Editing a minibinder against a Paenibacillus serine protease

The target, a Paenibacillus serine protease or possibly one domain of it: MAYFVLKQDARWLHAVEVIGSMSTLQRSDDTEDGDKGREIADRGSLPFQVRSQSRQRYLDYLERPLPLLSEKLKRLVEKYAAKMPVRSAVLIDQEQGQQQPYWLIAPPVVDCLSDETEFHLDGSLKKLVIEKEKAGPYHLFKLGGIREDMLIVSLALAESMLRRDFMGIRVEHVDVQ

The starting binder, 63 residues long: MRIEDLTDEEKAIAKKYEKALGKADPDFPPNLEDELESWSEEELKILRTVVVKLFEEIQERKQ

The two are predicted to dock like this:
Amino acid sequence: MAYFVLKQDARWLHAVEVIGSMSTLQRSDDTEDGDKGREIADRGSLPFQVRSQSRQRYLDYLERPLPLLSEKLKRLVEKYAAKMPVRSAVLIDQEQGQQQPYWLIAPPVVDCLSDETEFHLDGSLKKLVIEKEKAGPYHLFKLGGIREDMLIVSLALAESMLRRDFMGIRVEHVDVQ
Amino acid sequence: MRIEDLTDEEKAIAKKYEKALGKADPDFPPNLEDELESWSEEELKILRTVVVKLFEEIQERKQ
């Protein structure tokens, strides 16, 4: 079986830039919010602020700071990862008064590094080799045992994404043992 | 897709792969790994490169 690293395609210019979460816990106002809890009207969605730009692209996969999927991509991924936790999210452009629905995903963490995997002296990943017998039945997972945040997709899921009209998705191959 | 950017070896693997895709579910190819079970490790290594190149080609066209 083949695996690929899932990446946002950085060659898409003007990709929307997520600045951070807009939850009440991130207001950095101390704890005196008794009678002045000005919360963003959250209707079950986790809000993220974006940097307003004159022309911005809402890609189907946004990698940073957290993995966010468009509705279209989330619907595909659910066919391959029905039990993966997802959280409704909304990207908010306060300056333009616009909102875009997204989904925050929490793929399972899978410890499937082979003994051939190499690290630099600072602990960063130098050479990745997945041991396929440890990867389990997952089509989308987060790679365990490394410092980096790295999402892995199976060939089946990668091919399904390839044959559809998604924007801003890139894959890199991974050696498998 | 620019098939001409593939080496001859990659083109041969791409043709074999397209045949395997034709046997899988076109909307949800969960059986794709079954179709590839008989492939050699060398064929699978080349296939990984082919898939990446196809992704690159398609994403470049959408820009």

The site centres on a helical stretch of the target bearing L155, A158, E159 and L162, together with strand residues F4 and V171. Around it lie target K79 and Y80, and loops carrying R11, W12 and R164. The binder meets this surface with three helices, the loop after its first helix, and its tail.

Nothing here was measured: all structures and binding effects are computational predictions. Each variant is made from the incumbent, the best design so far, and compared with it. Edits always refer to the binder, and target residues are marked as such.

Variant 1. Q: What is the expected affinity change for L32→K/E56→W/Q59→Y/K62→W? A: A large decrease, with no reliable pose. In the incumbent, helix 2's L32 rests on target L155 and E159. In helix 3, E56 forms salt bridges with target R11 and R170, Q59 hydrogen-bonds to target W12 and nearby backbone, and K62 pairs with target D165. Trading three polar side chains for bulky rings plausibly breaks this network, though no single edit can be blamed.

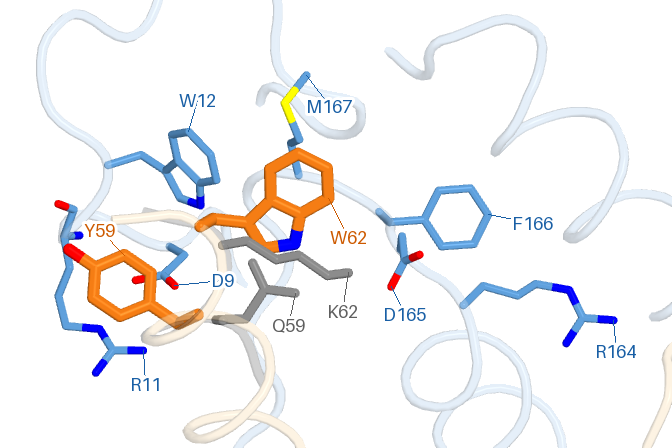
Binder edits K62→W and Q59→Y near target R11, W12, D165 and F166, with old side chains gray, new ones orange and target residues blue. The close-ups each come from a single predicted structure, whose polar contacts are dashed; the discussion ignores those that don't recur across predictions.

Variant 2. Q: What would you expect L21→N/I58→M/Q63→G to do to binding, if anything? A: Probably weaken it. L21 in helix 1 lies against target E159, I58 in helix 3 against target L162, and the terminal Q63 against target R11 and W12. Asparagine is more polar than leucine and glycine has no side chain, so lost packing is a possible cause, but the variant's pose is too uncertain to check.

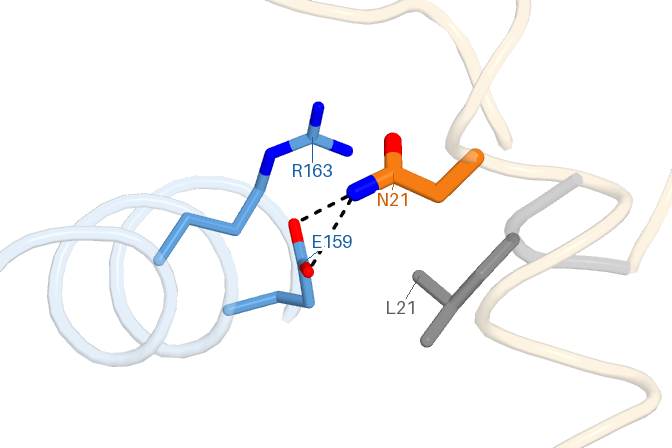
Binder edit L21→N near target E159 and R163.

Variant 3. Q: Is binding predicted to be tighter or looser after Q63→L? A: Much tighter. Leucine touches the same target R11 and W12 as glutamine, and its hydrocarbon may better suit the tryptophan ring and the arginine's stem. Contacts also shift far from the tail: binder P29 gains target Y80, and binder L32 and E33 gain target A156, while binder R48 loses target F4, H173 and V174. The benefit may therefore not be purely local. This variant becomes the incumbent.

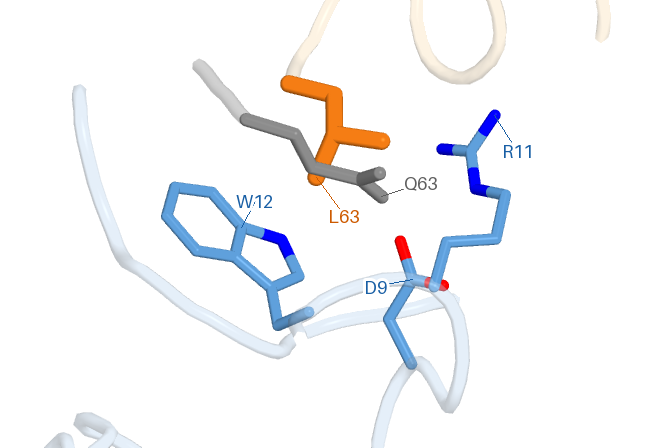
Binder edit Q63→L near target D9, R11 and W12.

Variant 4. Q: Is modelled binding diminished by P26→Q/E33→P/L44→F/F55→Q? A: Yes, greatly, and no dependable pose emerges. Helix 3's F55 sits among target F4, L155, A158, E159 and L162, a mostly nonpolar patch that glutamine should fill poorly. Proline may also distort helix 2, where E33 bonds to the backbone of target A156. Loop residue P26 only grazes the target and L44 has no lasting contact, so the other two edits are likelier suspects.

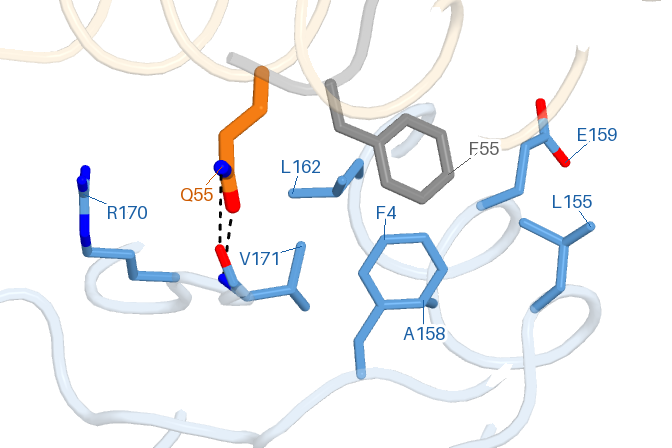
Binder edit F55→Q among target F4, L155, A158, E159 and L162.

Variant 5. Q: How should D27→G/L32→M/L47→K/R48→K rank against the incumbent in predicted binding? A: Far below it. Loop position 27 loses its faint contacts with target L76, K79 and R164. M32 merely brushes target E159, where leucine packed against target L155 and A156. In helix 3, K48 gives up arginine's contact with target A2, while position 47 still just reaches target L155. Binder E33 also loses its hold, which suggests that helix 2 is less well seated.

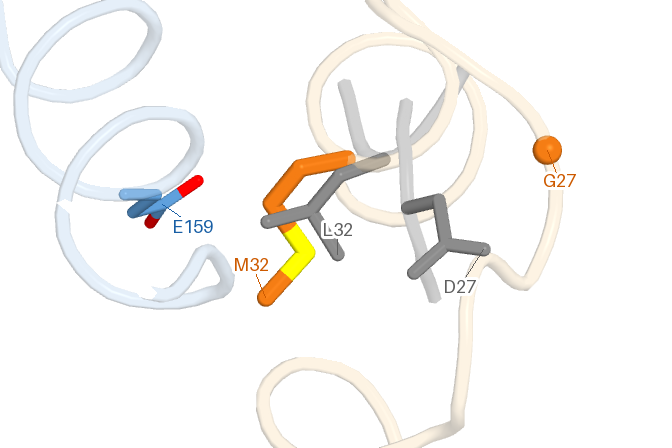
Binder edits D27→G and L32→M with target E159, the old binder laid onto the new pose.

Variant 6. Q: What affinity change is expected for E60→L? A: A decrease. Both side chains, near the end of helix 3, only skim target R11, so the local contacts do not explain it. Elsewhere binder R48 and V52 gain packing on the target's strands, while binder L32 and E33 lose target A156 and binder V51 loses target L155. A greasy residue at this edge may favor a slightly different, poorer seating.

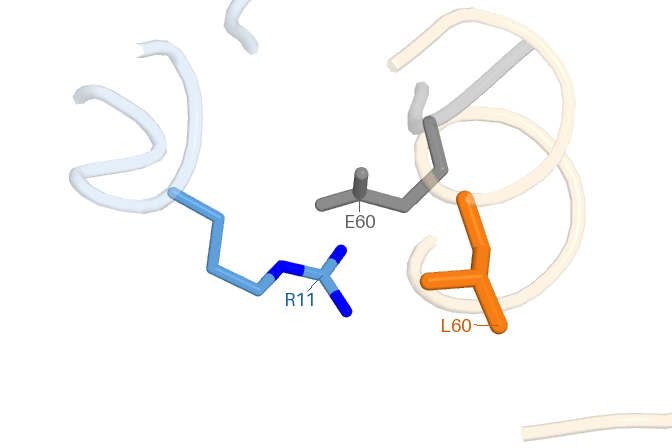
Binder edit E60→L with target R11, the old binder laid onto the new pose.

Variant 7. Q: What would you expect of D27→N/F28→L/E56→Q/I58→L for the strength of binding? A: Probably weaker binding. Q56 loses glutamate's salt bridge to target R170, and in the loop L28 loses the packing that phenylalanine made on target K79. Positions 27 and 58 remain marginal contacts. Removing two negative charges opposite a basic surface could account for the decline, but the four edits are not separated.

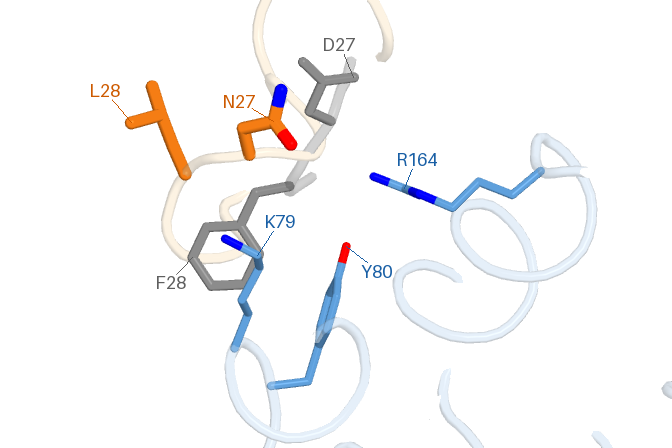
Binder edits D27→N and F28→L near target K79, Y80 and R164.

Variant 8. Q: Tighter or looser predicted binding after E60→D? A: Neither, really. The shorter aspartate forms a salt bridge with target R11, which glutamate hardly reached. An ion pair at the rim may gain little more than it costs to strip water from both charges. The incumbent keeps E60.

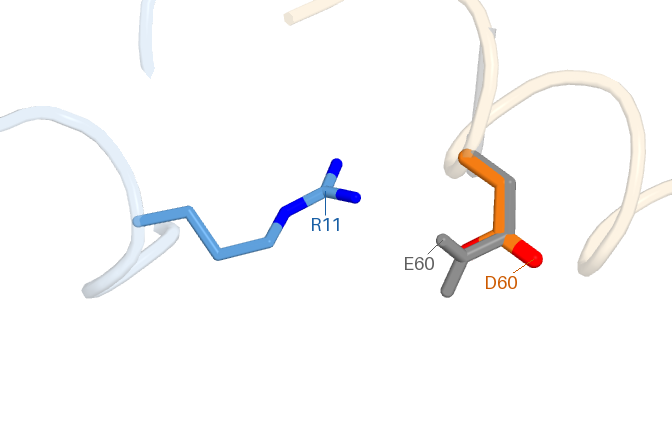
Binder edit E60→D beside target R11.

Variant 9. Q: Is computed binding diminished by R48→E/E56→D/Q59→Y/L63→A? A: Yes, severely, leaving no trustworthy pose. The incumbent's Q59 fits against target L162 and R170 and makes backbone hydrogen bonds involving target R11 and V171; tyrosine may be too large there. Alanine also trims the tail's contact surface for target W12, aspartate shortens the reach to target R170, and the charge beside target A2 is reversed. Any of these could contribute.

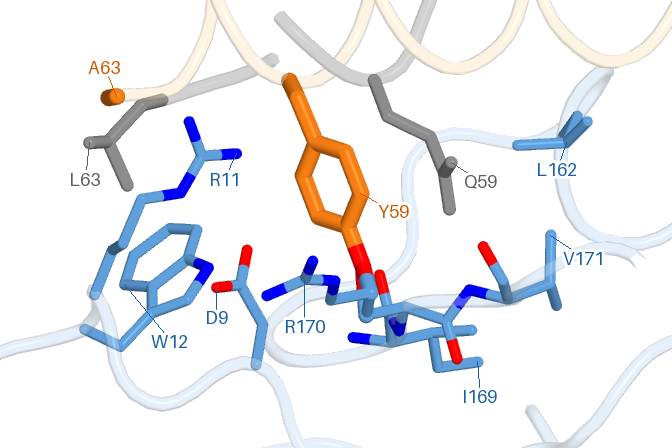
Binder edits Q59→Y and L63→A near target R11, W12, L162, R170 and V171.

Variant 10. Q: Where should P29→R/F55→L/Q59→Y rank against the incumbent in modelled binding? A: Far below it, and the model cannot place it with confidence. Loop residue P29 packs against target Y80 and S160, and arginine would bring positive charge to a basic neighborhood. Leucine shrinks the nonpolar anchor at 55. Q59→Y again accompanies a collapse, which is suggestive, although it has never appeared alone.

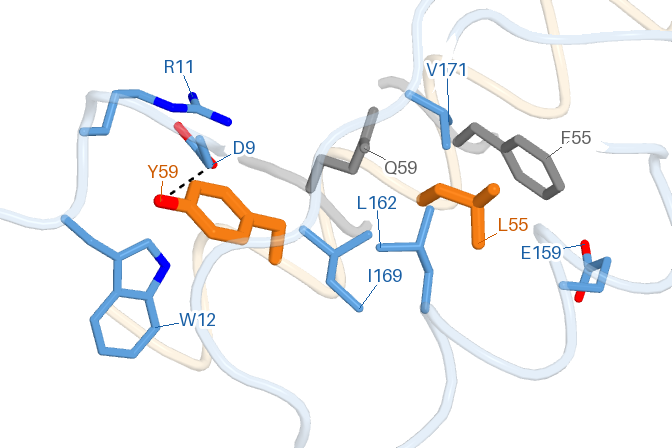
Binder edits Q59→Y and F55→L near target R11, W12, L162 and V171.

Variant 11. Q: What is the expected affinity change for M1→S/P26→L/F28→N? A: An increase. P26 only grazed target R163 and R164, whereas L26 packs against target S160 and R163 and makes a backbone hydrogen bond with target Y80. Replacing proline frees a backbone NH and may let the loop settle closer. N28 gives up target K79, binder E33 loses its bond to target A156, and binder position 1 stays out of contact. L26 is the likeliest contributor, though not isolated, and all three edits enter the incumbent.

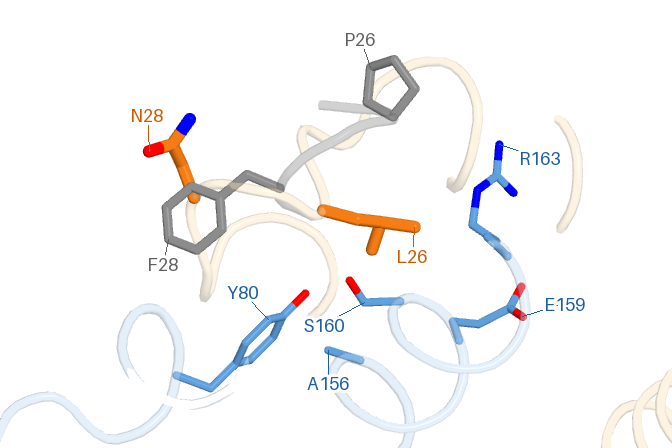
Binder edits P26→L and F28→N near target Y80, S160 and R163, the old binder laid onto the new pose.

Variant 12. Q: What would you expect E60→D to do to binding in this new background? A: Probably nothing. The salt bridge to target R11 forms again, and binder L26 and R48 pick up target E159 and V176, respectively. Extra contacts need not add up to a better prediction, and the incumbent stays.

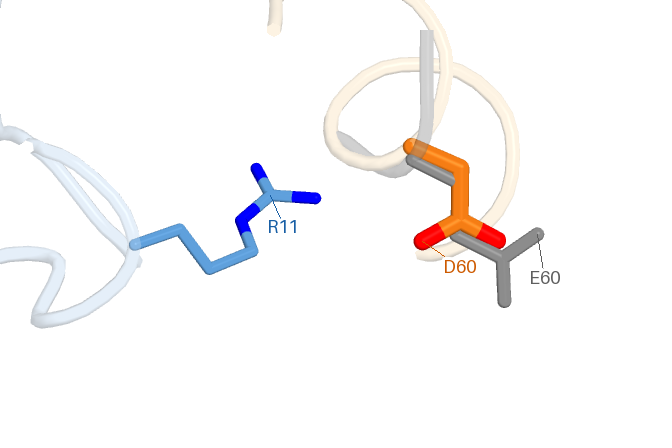
Binder edit E60→D next to target R11.

Variant 13. Q: Is binding modelled as tighter or looser after P30→S/L36→R/Q59→H? A: Much looser, with no settled pose. In helix 2, P30 lightly touches target H139, and L36 target M1 and L155. Q59 is far more engaged, with target R11, L162, R170 and V171, and a rigid ring may not reproduce its fit. Arginine at 36 could also disturb the binder's own packing.

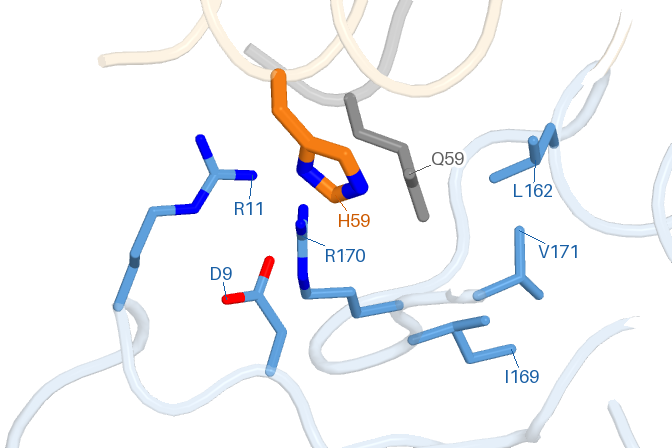
Binder edit Q59→H near target R11, L162, R170 and V171, the variant laid onto the earlier design's pose.

Variant 14. Q: Is predicted binding diminished by L32→Y/E41→A/F55→R/L63→I? A: Yes, sharply, and the pose is unreliable. Arginine would put a charge in F55's largely hydrophobic pocket, and tyrosine may crowd L32's place against target L155 and A156. In this incumbent, helix 3's E41 only skims target K132, and L63 only skims target R11 and W12, so those edits seem less likely causes.

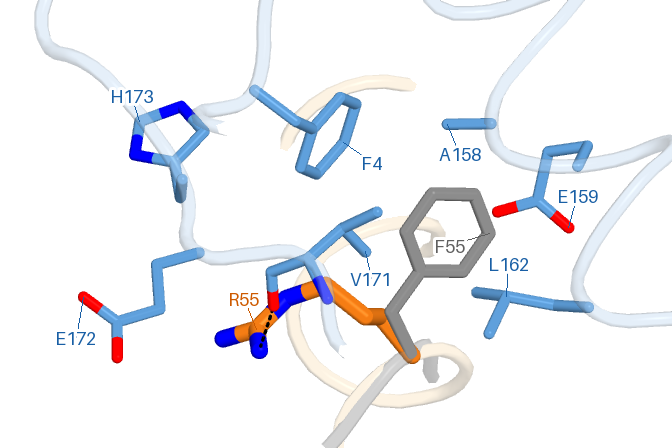
Binder edit F55→R among target F4, A158, E159, L162 and V171.

Variant 15. Q: How should L26→I/R48→W/F55→L rank against the incumbent in computed binding? A: Below it. L55 keeps target F4, E159 and L162 but loses target L155, A158 and V171, suggesting that leucine underfills the pocket. I26 keeps target S160, loses target R163, and exchanges its backbone bond with target Y80 for one with target R164. W48 adds target M1 to the contact with target A2, but the combination still falls short.

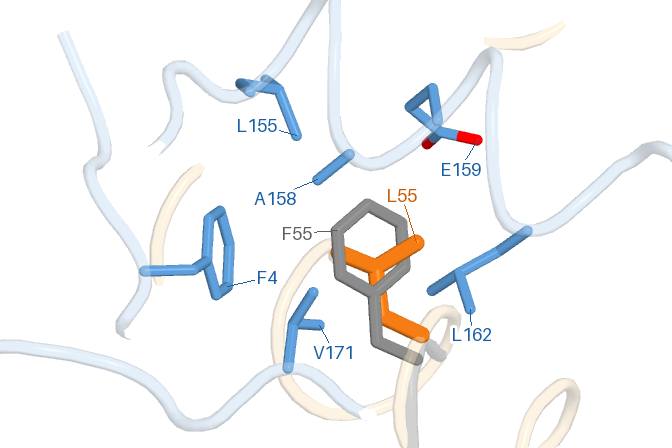
Binder edit F55→L among target F4, L155, A158, L162 and V171.

Variant 16. Q: What affinity change is expected for D8→P/P30→K/N31→G/E60→D? A: An increase. D60 again pairs with target R11, but that edit alone twice made no real difference. P8 in helix 1 and K30 and G31 in helix 2 have no lasting target contacts. Binder D27, however, gains a salt bridge to target K79, while binder E33 loses target M1. The edits at 30 and 31 may reposition the neighboring loop, an indirect effect that remains unproven. All four are carried into the incumbent.

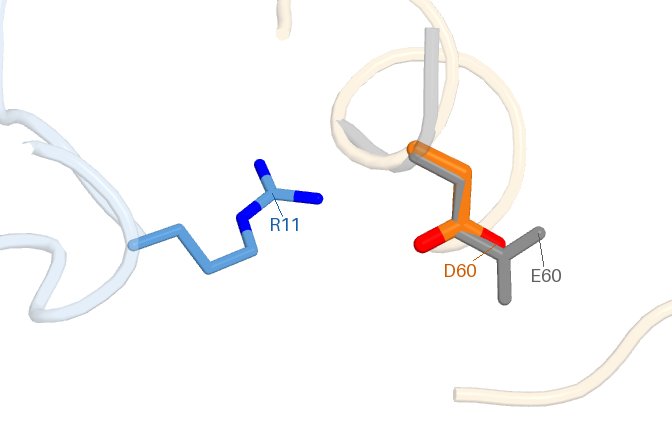
Binder edit E60→D facing target R11.

Variant 17. Q: What would you expect L26→M/L36→K/K62→L to do to the strength of binding? A: Probably weaken it greatly. K62, at the end of helix 3, hydrogen-bonds to the backbone of target L162 and R164; leucine's side chain cannot, and barely reaches target L162. M26 keeps its backbone bonds but trades packing on target R163 for target E159. K36 remains a marginal contact, yet binder L32 loses target L155 and A156, so helix 2 may be disturbed too.

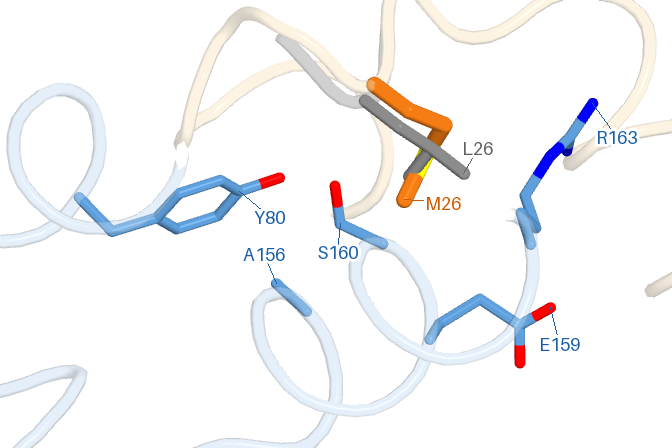
Binder edit L26→M near target Y80, E159, S160 and R163.

Variant 18. Q: Tighter or looser expected binding after D60→S? A: Neither, really. Serine loses the salt bridge and scarcely touches target R11. This single edit suggests that the bridge is dispensable: glutamate, aspartate and serine fare alike in their comparisons, and only leucine does worse. The incumbent keeps D60.

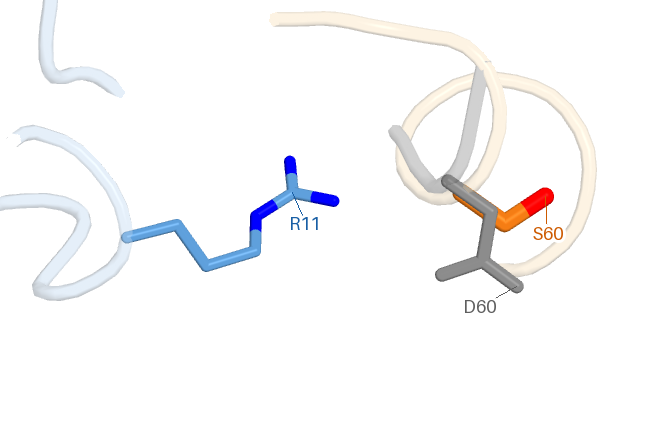
Binder edit D60→S beside target R11.

Variant 19. Q: Is modelled binding diminished by Y17→H/E18→Q/D27→S/L36→Q? A: Yes, greatly. In helix 1, H17 keeps tyrosine's hydrogen bond to target E159 and Q18 adds another. But S27 loses the salt bridges to target K79 and R164, and binder L26 loses its backbone bonds to target Y80 and S160. Q36 drops a faint contact with target L155. The loosened loop plausibly outweighs the added hydrogen bond.

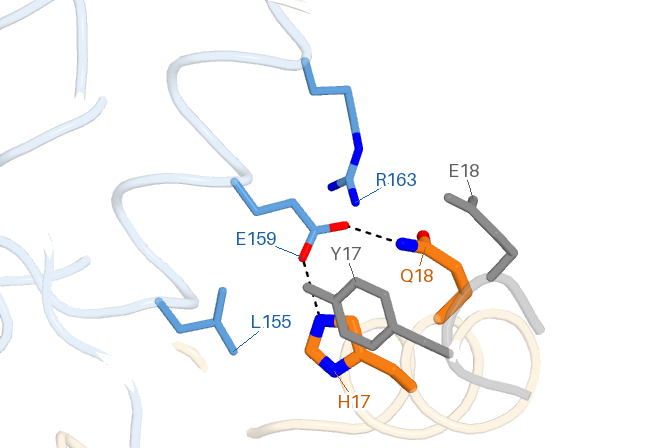
Binder edits Y17→H and E18→Q near target L155, E159 and R163.

The best design overall is variant 16, which carries M1→S/D8→P/P26→L/F28→N/P30→K/N31→G/E60→D/Q63→L. It has a confidently modelled interface and is predicted to bind far better than the start.

Its sequence: SRIEDLTPEEKAIAKKYEKALGKADLDNPKGLEDELESWSEEELKILRTVVVKLFEEIQDRKL

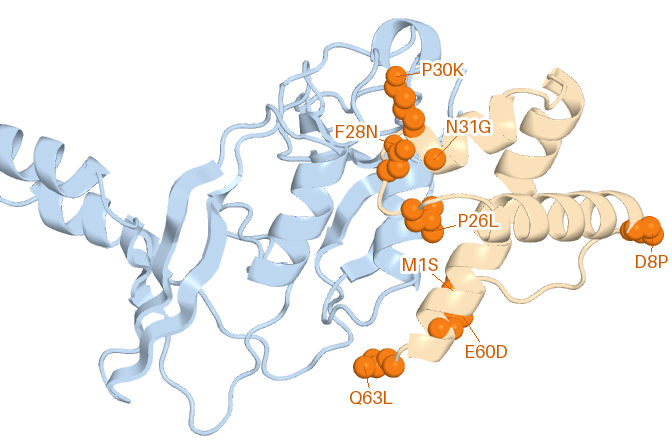
The final complex, with the target pale blue, the binder pale orange and side chains that differ from the start as orange spheres.

What does this target want from a binder? The predictions favor a nonpolar centre: phenylalanine at binder position 55 for the pocket around target F4, L155, A158, L162 and V171, and leucine at 32 against target L155 and A156. At the tail they favor leucine over glutamine at 63, beside target R11 and W12, the only gain traced to a single edit.

Around that centre, they favor glutamine at 59 and lysine at 62 to hydrogen-bond with the target's backbone. In the loop, they favor leucine at 26 against target S160 and R163, and aspartate at 27 for target K79 and R164. Position 60 accepts an acidic or small polar side chain, but leucine is disfavored there.

The predictions argue against smaller, polar or charged residues at 55, rings at 59, replacing L32, and removing the charge at 27 or 62. Because those edits always came with others, these warnings are inferences from groups of changes.